An arginine projects from a strand of the target, a DivIVA domain-containing protein from Micromonosporaceae, into a site it shares with other arginines and a patch of leucine and valine. The binder facing it is an antibody Fv of 238 residues.

Target sequence: MSRDFVVVLRGYNRAEVDQVVALAEEALASGNSVSQAAARTAISEAGFSVALRGYDRGEVDQELARLLEKLG

Starting design: VH: QVQLVESGGGVVRPGRSLRLSCAASGFTFSDQFMNWVRQAPGKGLEWVAYIEDDGDHKYYRDSVKGRFTISRDDSKNTLYLQMNSLRTEDTAVYYCARDEYRESPDIPYFSIMDVWGLGTTVTVSS VL: DIVMTQSPLSLSVTPGEPASISCRSSQSLVDDDGFSILDWYLQKPGHSPQLLIYLASNRYSGVPDRFSGSGSGTEYTLKISRVEAEDVGVYYCMQASILPLTFGQGTKLEIK

Structure prediction before any mutation:
């Protein structure tokens, strides 16, 4: 289930964000410790390109922080 | 009408600093994103930096990151580029360019560099 | 960074004849909404750059209709149907799809 972020001028690349968010949500739903470790790494190492039209960076940063807390 | 005028260029030795200014008139400066673009003698165009209308979100090309600071003063309709630790490869004409917000019935919102200043020359030589 | 490659780098055209300039990107410039985020500029001798075409195919205000842009994905073309003396200068493509913004090397157009 994708999270809808506001699309703005010069936000984060939408496909890149969606991939990381989906990985984290799937890891949380599964409870699998290997998947959760991979998701924590993906969030920690995420570097999103800045697109002409992309997700609001503040909203993405907040959501990734929230997911990271849930991942432990 | 709509106008951008750069100033602050000069001849300096490597390692020194310069501050460029870009005075804007004829439009609502505080609503626009702004760019610096440079052109070395006899070379093509090279984007340098970008600042959003909020004055907080700033982006730089890798070769100037940590040395250059883009900023704006909306009360003076002025864009700035503080250039520290200058190198010979920073020698160029520096242009400011307005990133004009657009949308139309068939195209979602986007921006374009529609108005450019006349440029100011920076020469870094030993 | 997206690398933009123009060809030819130099072009000499008889007045009244057509000209065509190609621009290739190292990755697709098509955004999630299907738009090609590619702009064309002209820098006339002694002047700053001026916008000609935005989003691959849209003429900027005041640009003569002899200028047209086309292409998608990684390949783009600027065409001038009948070159005039005032068209002399260096033409640049620029991708605005993702930061950093990157320009092609430029194509110098001369009359002859």
């Amino acid at each position: 289930m994708s999270r809808d972020f506001v699309v703005v001028l010069r936000g984060y690349n939408r496909a890149e964000v969606d991939q990381v968010v989906a990985l984290a949500e799937e890891a949380l739903a599964s409870g699998n410790s290997v998947s959760q470790a991979a998701a924590r790494t993906a969030i920690s190492e995420a570097g999103f390109s800045v697109a002409l039209r992309g997700y609001d960076r503040g909203e993405v940063d907040q959501e990734l922080a929230r997911l990271l807390e849930k991942l432990g | 009408q709509v106008q951008l005028v750069e100033s602050g260029g000069g001849v300096v030795r490597p390692g020194r600093s310069l501050r460029l200014s870009c005075a804007a008139s004829g439009f609502t400066f505080s609503d626009q994103f702004m760019n610096w673009v440079r052109q070395a003698p006899g070379k093509g165009l090279e984007w340098v930096a970008y600042i959003e209308d909020d004055g907080d979100h700033k982006y730089y090309r890798d070769s100037v990151k940590g040395r250059f600071t883009i900023s704006r003063d909306d009360s003076k309709n002025t864009l700035y580029l503080q250039m520290n630790s200058l190198r010979t490869e920073d020698t160029a004409v520096y242009y400011c360019a307005r990133d004009e917000y657009r949308e139309s019935p068939d195209i979602p919102y986007f921006s374009i560099m529609d108005v450019w200043g006349l440029g100011t020359t920076v020469t870094v030589s030993s | 960074d997206i690398v933009m490659t123009q060809s030819p780098l130099s072009l000499s055209v008889t007045p009244g004849e057509p000209a065509s300039i190609s621009c290739r990107s190292s990755q697709s410039l098509v955004d999630d909404d299907g738009f090609s985020i590619l702009d064309w500029y002209l820098q006339k001798p002694g002047h700053s750059p001026q916008l000609l075409i935005y989003l691959a195919s849209n003429r900027y205000s005041g640009v003569p209709d002899r200028f047209s842009g086309s292409g998608s994905g990684t390949e783009y073309t600027l065409k001038i149907s009948r070159v005039e003396a005032e068209d002399v200068g260096v033409y640049y493509c620029m991708q605005a799809s993702i930061l950093p913004l990157t320009f092609g090397q430029g194509t110098k157009l001369e009359i002859k």

Nothing here was measured: all structures and outcomes are computed predictions. Binder residues are marked VH or VL, and unmarked residues belong to the target. Numbering runs sequentially along each chain and follows no antibody scheme. Each candidate is made from the reference, the best design so far, and compared with it.

Problem: Does VH proline 108 to alanine, with VL aspartate 31 to serine, make a weaker or stronger partner for the target?

Solution: Much weaker, by prediction. In the reference, VH Pro108 in CDR-H3 rests against Arg53, which VL Asp31 in CDR-L1 only grazes. The candidate has no reliable placement on the target. Losing either the rigid ring or the nearby negative charge could be responsible.

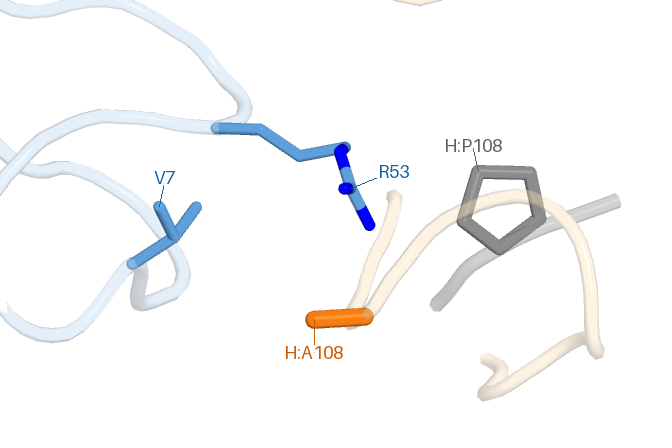
VH proline 108 to alanine, overlaid on the reference pose near Val7 and Arg53, with the old side chain gray, the new one orange and target residues blue. Only one of the repeated predictions is pictured each time, with dashes for its possible hydrogen bonds; the text counts only contacts that most of the models share.

Problem: What is the call on VL phenylalanine 35 to aspartate with VL serine 97 to arginine: keep, cut or indifferent?

Solution: Keep; predicted binding improves, and both mutations enter the reference. VL Phe35 in CDR-L1 has no lasting contact, whereas the aspartate lies against Arg53 and forms a salt bridge. VL Arg97 in CDR-L3 retains the serine's main-chain hydrogen bonds to Arg10 and Leu52. The new charge pair is the likelier cause, though neither mutation is tested alone.

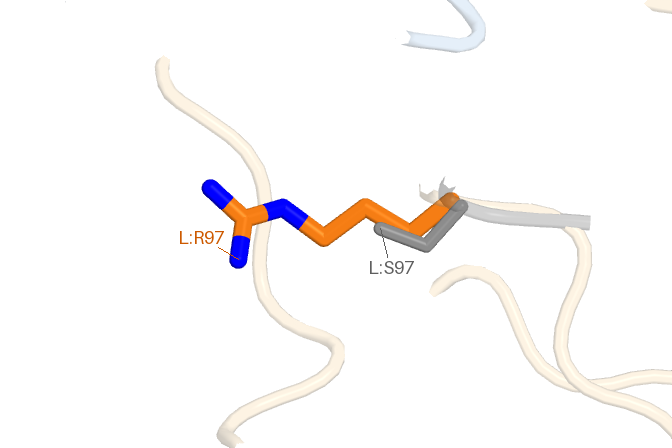
VL serine 97 to arginine, with no target residue near enough to draw.

Problem: Is VH serine 111 to proline better, worse or equivalent?

Solution: A far worse binder is predicted. VH Ser111 in CDR-H3 sits against Leu9, and with proline no dependable complex emerges. Proline removes a backbone NH and restricts the chain, which may distort the loop here.

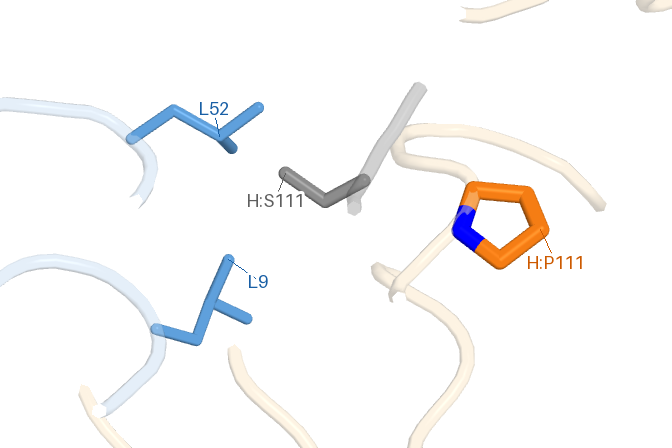
VH serine 111 to proline, beside Leu9 and Leu52.

Problem: Is the VL aspartate 33 to asparagine variant a weaker or stronger partner?

Solution: Much weaker, the prediction suggests. VL Asp33 in CDR-L1 forms salt bridges with Arg14 and Arg53. Asparagine has nearly the same shape but is neutral, and the candidate finds no convincing pose, so the charge appears to be what matters.

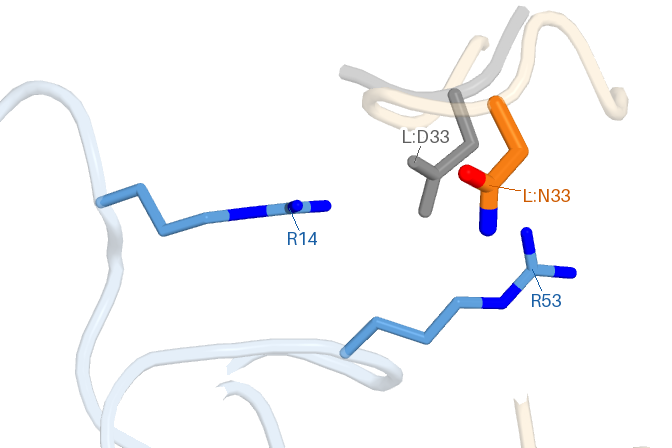
VL aspartate 33 to asparagine, overlaid on the reference pose with Arg14 and Arg53.

Problem: Keep, cut or indifferent: VH tyrosine 101 to alanine with VL isoleucine 98 to valine?

Solution: Cut; modelled binding worsens sharply. VH Tyr101 in CDR-H3 just brushes Leu9, while VL Ile98 in CDR-L3 lies over Ser49 and Ala51. Both mutations remove nonpolar bulk, and the binder's placement becomes uncertain. These modest contacts do not readily explain so large a loss.

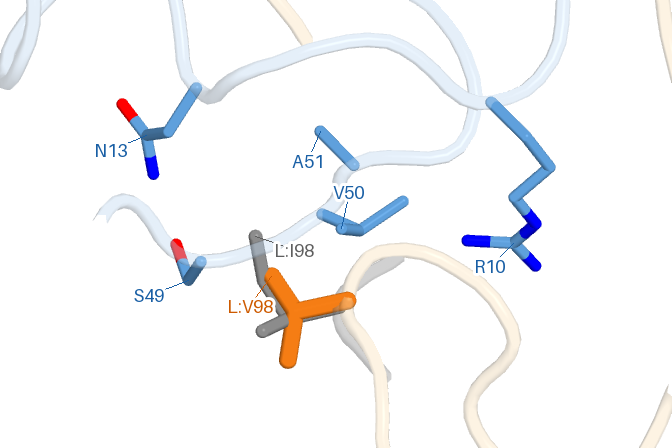
VL isoleucine 98 to valine, set on the reference pose near Ser49, Val50 and Ala51.

Problem: How does VH tyrosine 109 to serine with VL isoleucine 98 to threonine rate: better, worse or equivalent?

Solution: Far worse in computed binding, with no trustworthy pose. VH Tyr109 in CDR-H3 spreads across Val7, Val8, Leu9 and Arg53 and hydrogen bonds to the backbone of those valines. Serine cannot cover that surface, and threonine makes VL position 98 more polar beside Ala51. Either change may contribute.

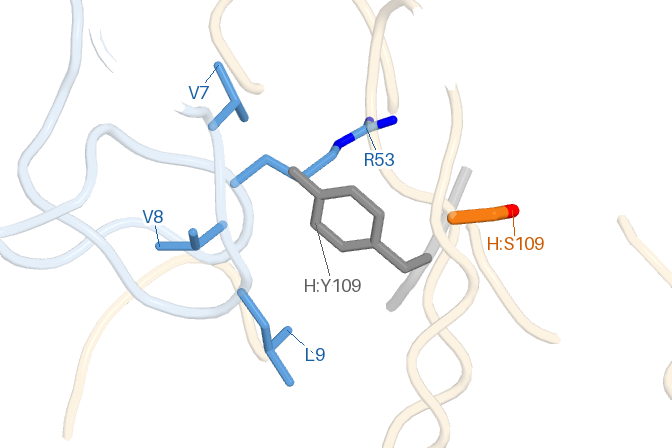
VH tyrosine 109 to serine, with Val7, Val8, Leu9 and Arg53.

Problem: Does VH tyrosine 50 to serine, with VH phenylalanine 110 to tyrosine, weaken or strengthen the pairing?

Solution: It is predicted to weaken it greatly. VH Tyr50 in CDR-H2 leans on Arg10, and VH Phe110 in CDR-H3 lightly meets Leu9, Leu52 and Arg53. No clear binding arrangement remains. Removing the ring beside Arg10 is a plausible cost, but the added hydroxyl at VH position 110 could also fit poorly.

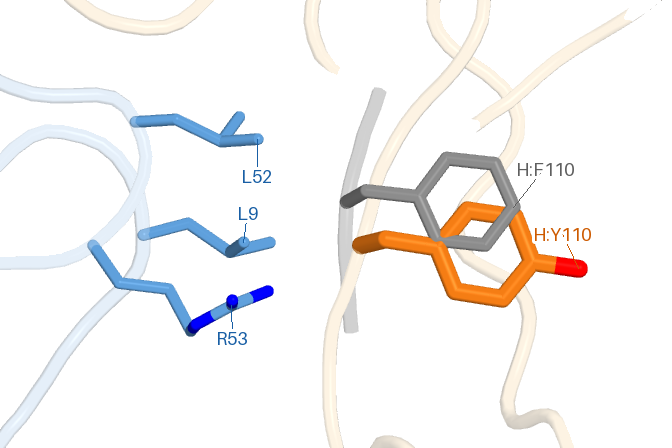
VH phenylalanine 110 to tyrosine, near Leu9, Leu52 and Arg53.

Problem: What is the call on VH proline 108 to aspartate with VL isoleucine 98 to arginine: keep, cut or indifferent?

Solution: Cut; expected binding falls steeply. The binder adopts a different pose, in which VL Arg98 meets Val6 and Val8 instead of Ser49 and Ala51. VH Asp108 loses the proline's contact with Arg53 and finds no stable replacement. Putting an acid near an arginine evidently does not guarantee a salt bridge.

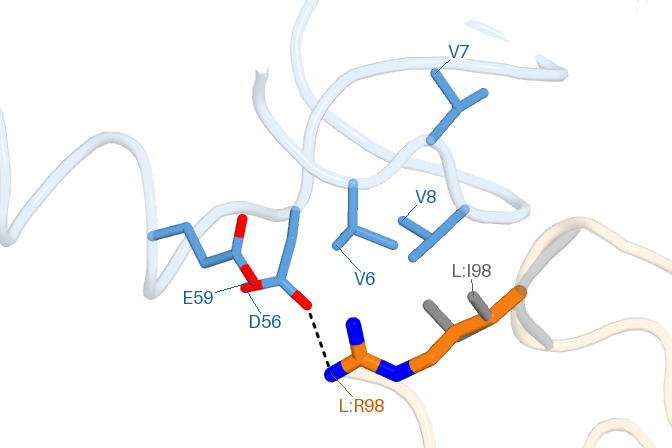
VL isoleucine 98 to arginine near Val6, Val7 and Val8, with the reference overlaid on the candidate's pose.

Problem: Does VL leucine 99 to isoleucine give a better, worse or equivalent binder?

Solution: A far worse one, as modelled. VL Leu99 in CDR-L3 nestles against Arg10 and Val50, and its backbone hydrogen bonds to that of Val50. The candidate cannot be placed with confidence. Isoleucine is the same size but branches closer to the main chain, which may upset both the fit and the backbone pairing.

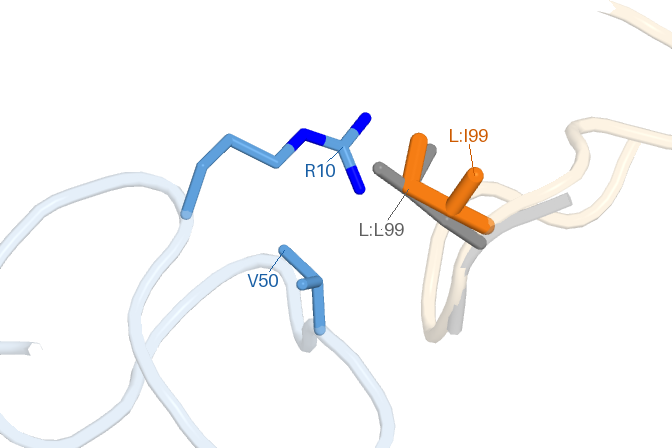
VL leucine 99 to isoleucine, beside Arg10 and Val50.

Problem: With VH serine 111 to isoleucine and VL aspartate 32 to serine, is the Fv a weaker or stronger partner?

Solution: Much weaker in the prediction, and its pose is unresolved. Serine cannot reproduce the salt bridge from VL Asp32 in CDR-L1 to Arg14, while isoleucine adds branched bulk where VH Ser111 meets Leu9. The two effects cannot be separated.

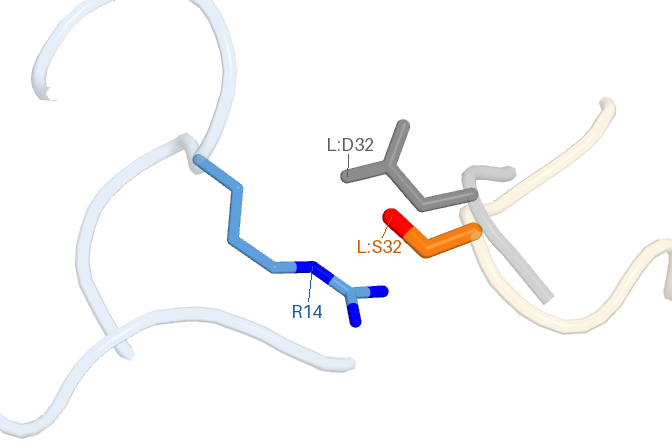
VL aspartate 32 to serine, set on the reference pose beside Arg14.

Problem: Keep, cut or indifferent: VL aspartate 35 to glutamine with VL alanine 96 to phenylalanine?

Solution: Cut; computed binding is far poorer, without a credible complex. Glutamine lacks the charge that pairs VL Asp35 with Arg53. VL Ala96 in CDR-L3 hydrogen bonds to Arg10 through its backbone, and a large ring might crowd that close approach.

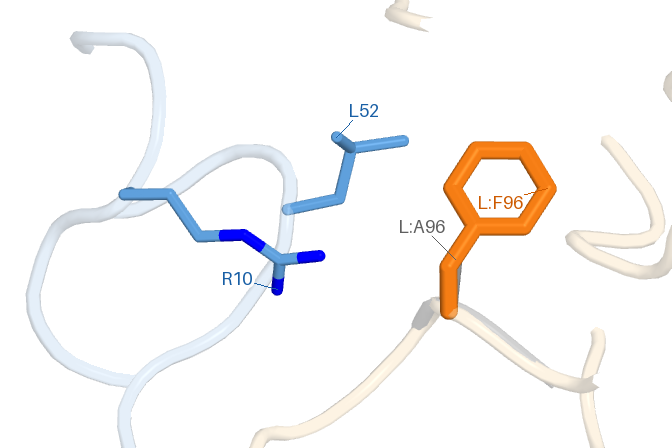
VL alanine 96 to phenylalanine, with Arg10 and Leu52.

Problem: How does VH tyrosine 101 to isoleucine with VH proline 108 to glutamate rate: better, worse or equivalent?

Solution: Far worse for predicted binding. The mutations replace a ring that skims Leu9 and a proline that presses on Arg53, and no settled pose results. Glutamate could in principle pair with the arginine, but the proline's hold on loop shape may be worth more.

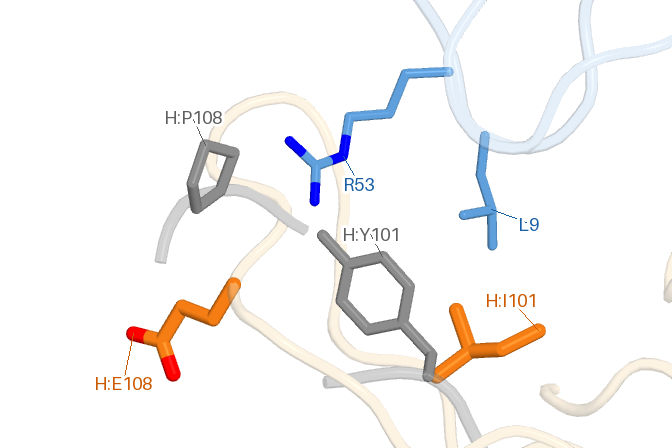
VH tyrosine 101 to isoleucine and VH proline 108 to glutamate, overlaid on the reference pose with Leu9 and Arg53.

Problem: Is the VH tyrosine 109 to asparagine variant a weaker or stronger partner?

Solution: Much weaker, as computed, with no reliable placement. Asparagine can make hydrogen bonds but offers little nonpolar surface to Val7, Val8 and Leu9. Since this mutation comes alone, it suggests that polar groups cannot stand in for the ring's packing.

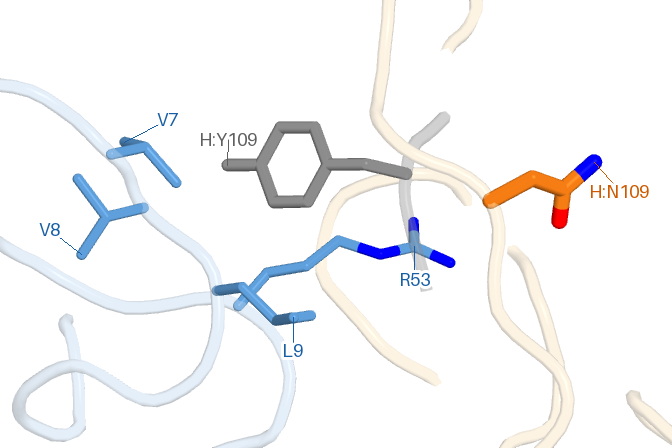
VH tyrosine 109 to asparagine, set on the reference pose with Val7, Val8, Leu9 and Arg53.

Problem: What is the call on VH tyrosine 101 to tryptophan with VH proline 108 to glutamate: keep, cut or indifferent?

Solution: Cut; predicted binding worsens. VH Trp101 reaches Leu52 where the tyrosine only grazes Leu9, but VH Glu108 gives up the contact with Arg53. The pose shifts, and VH Tyr109 loses its packing against Val8 and its hydrogen bonds to the Val7 and Val8 backbone. The new contact seems too little to offset this.

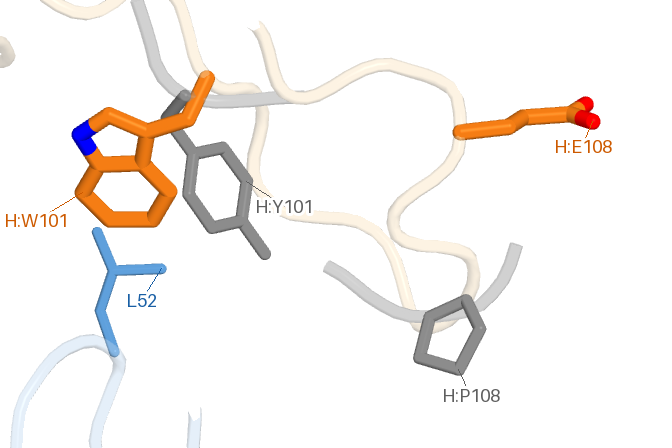
VH tyrosine 101 to tryptophan and VH proline 108 to glutamate, shown with Leu52 and the reference overlaid on the candidate's pose.

Problem: Is VH tyrosine 109 to phenylalanine better, worse or equivalent?

Solution: A better binder is predicted, and it becomes the reference. Removing the hydroxyl ends the hydrogen bonds to Val7 and Val8, yet the ring still covers them along with Leu9 and Arg53, and the main-chain bond to Arg53 remains. Perhaps the hydroxyl's bonds do not repay the cost of taking it out of water.

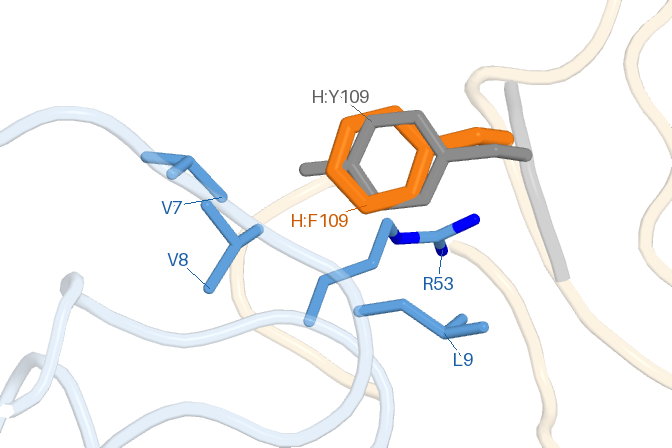
VH tyrosine 109 to phenylalanine, among Val7, Val8, Leu9 and Arg53.

Problem: Does VH phenylalanine 109 to proline, with VH serine 111 to leucine, make a weaker or stronger partner?

Solution: Stronger, by prediction, and both mutations are carried forward. VH Pro109 no longer packs against Val7, Val8 or Arg53, but keeps the Leu9 contact and the main-chain bond to Arg53. VH Leu111 reaches Leu52 as well as Leu9. VH Tyr101 also settles onto Leu9, while VH Phe33 in CDR-H1 leaves it. Fuller nonpolar cover of the target's leucines may outweigh the lost aromatic surface, though the gain belongs to the pair.

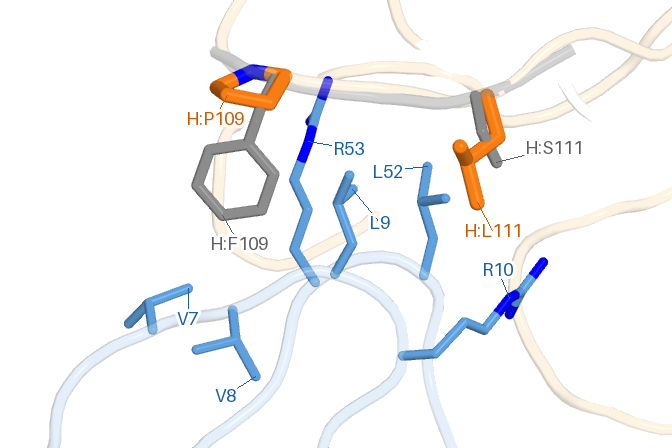
VH phenylalanine 109 to proline and VH serine 111 to leucine, with Val7, Val8, Leu9, Arg10, Leu52 and Arg53.

Problem: Keep, cut or indifferent: VL aspartate 35 to leucine with VL isoleucine 98 to leucine?

Solution: Cut; modelled binding declines. VL Leu35 merely brushes Arg53 where the aspartate forms a salt bridge, and VH Pro108 loses a backbone hydrogen bond to the same arginine. VL Leu98 holds Ala51 but not Ser49. New packing of VH Phe33 on Leu9 and VL Asp33 on Arg53 apparently does not compensate.

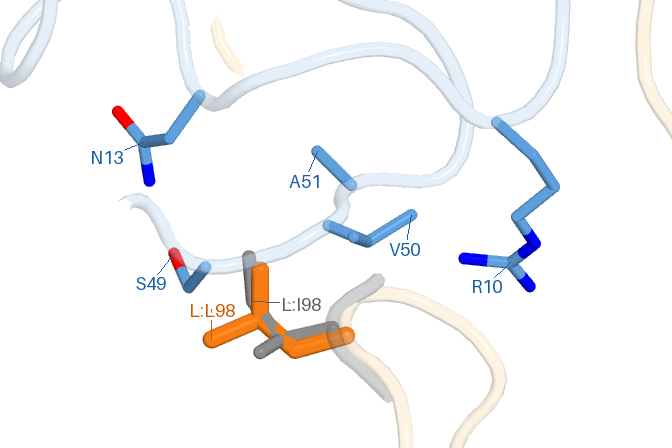
VL isoleucine 98 to leucine, near Ser49, Val50 and Ala51.

Problem: Does VH proline 109 to phenylalanine, with VL alanine 96 to serine, give a better, worse or equivalent binder?

Solution: About equivalent in the prediction, so the reference stands. VH Phe109 regains packing against Val7, Val8 and Arg53, VH Phe33 returns to Leu9, and VL Ser96 adds a side-chain hydrogen bond to Arg10. The extra contacts bring no clear benefit. Either ring may therefore serve at VH position 109 alongside VH Leu111, although the serine clouds the comparison.

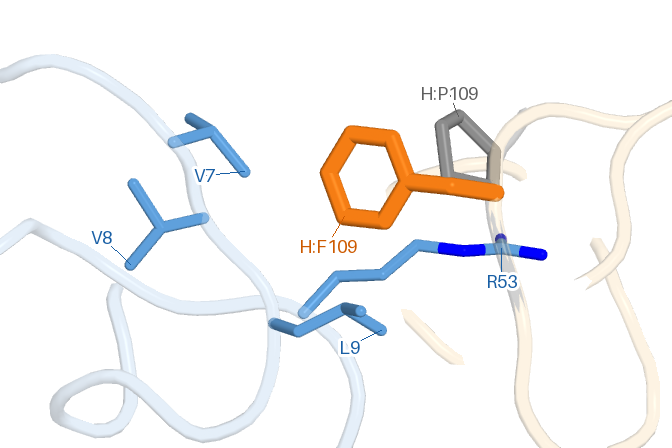
VH proline 109 to phenylalanine, beside Val7, Val8, Leu9 and Arg53.

The best design overall is predicted to bind far better than the start, with a confidently modelled interface. It carries VH tyrosine 109 to proline, VH serine 111 to leucine, VL phenylalanine 35 to aspartate and VL serine 97 to arginine.

Final design: VH: QVQLVESGGGVVRPGRSLRLSCAASGFTFSDQFMNWVRQAPGKGLEWVAYIEDDGDHKYYRDSVKGRFTISRDDSKNTLYLQMNSLRTEDTAVYYCARDEYRESPDIPPFLIMDVWGLGTTVTVSS VL: DIVMTQSPLSLSVTPGEPASISCRSSQSLVDDDGDSILDWYLQKPGHSPQLLIYLASNRYSGVPDRFSGSGSGTEYTLKISRVEAEDVGVYYCMQARILPLTFGQGTKLEIK

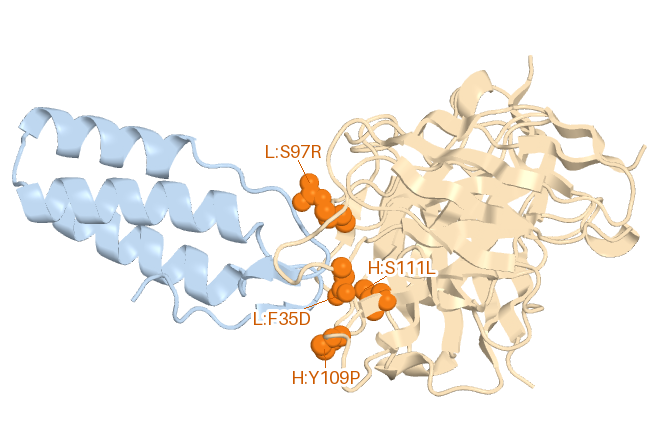
The whole final complex, with the target pale blue, the binder pale orange and side chains that differ from the start as orange spheres.

The predictions favor a binder that meets Arg14 and Arg53 with negative charge. VL Asp31 and VL Asp35 pair with Arg53, VL Asp32 with Arg14, and VL Asp33 with both. The evidence is cleanest for VL Asp33, where even the matching amide is strongly disfavored. The other arginines lie against CDR-H2: Arg10 meets VH Tyr50, while Arg57 meets VH Glu52, VH His57 and VH Tyr59, a group left untested.

Around Leu9 and Leu52, the predictions favor nonpolar side chains, with proline or phenylalanine at VH position 109 and leucine at VH position 111. They also favor keeping VL Leu99, whose backbone pairs with Val50. VH Pro108, VH Tyr101 and VL Ile98 look worth retaining, although each is changed only alongside another mutation. The changes to avoid are neutralizing the CDR-L1 aspartates, placing a small polar residue at VH position 109, trading VH Pro108 for an acid, and putting proline at VH position 111 or isoleucine at VL position 99.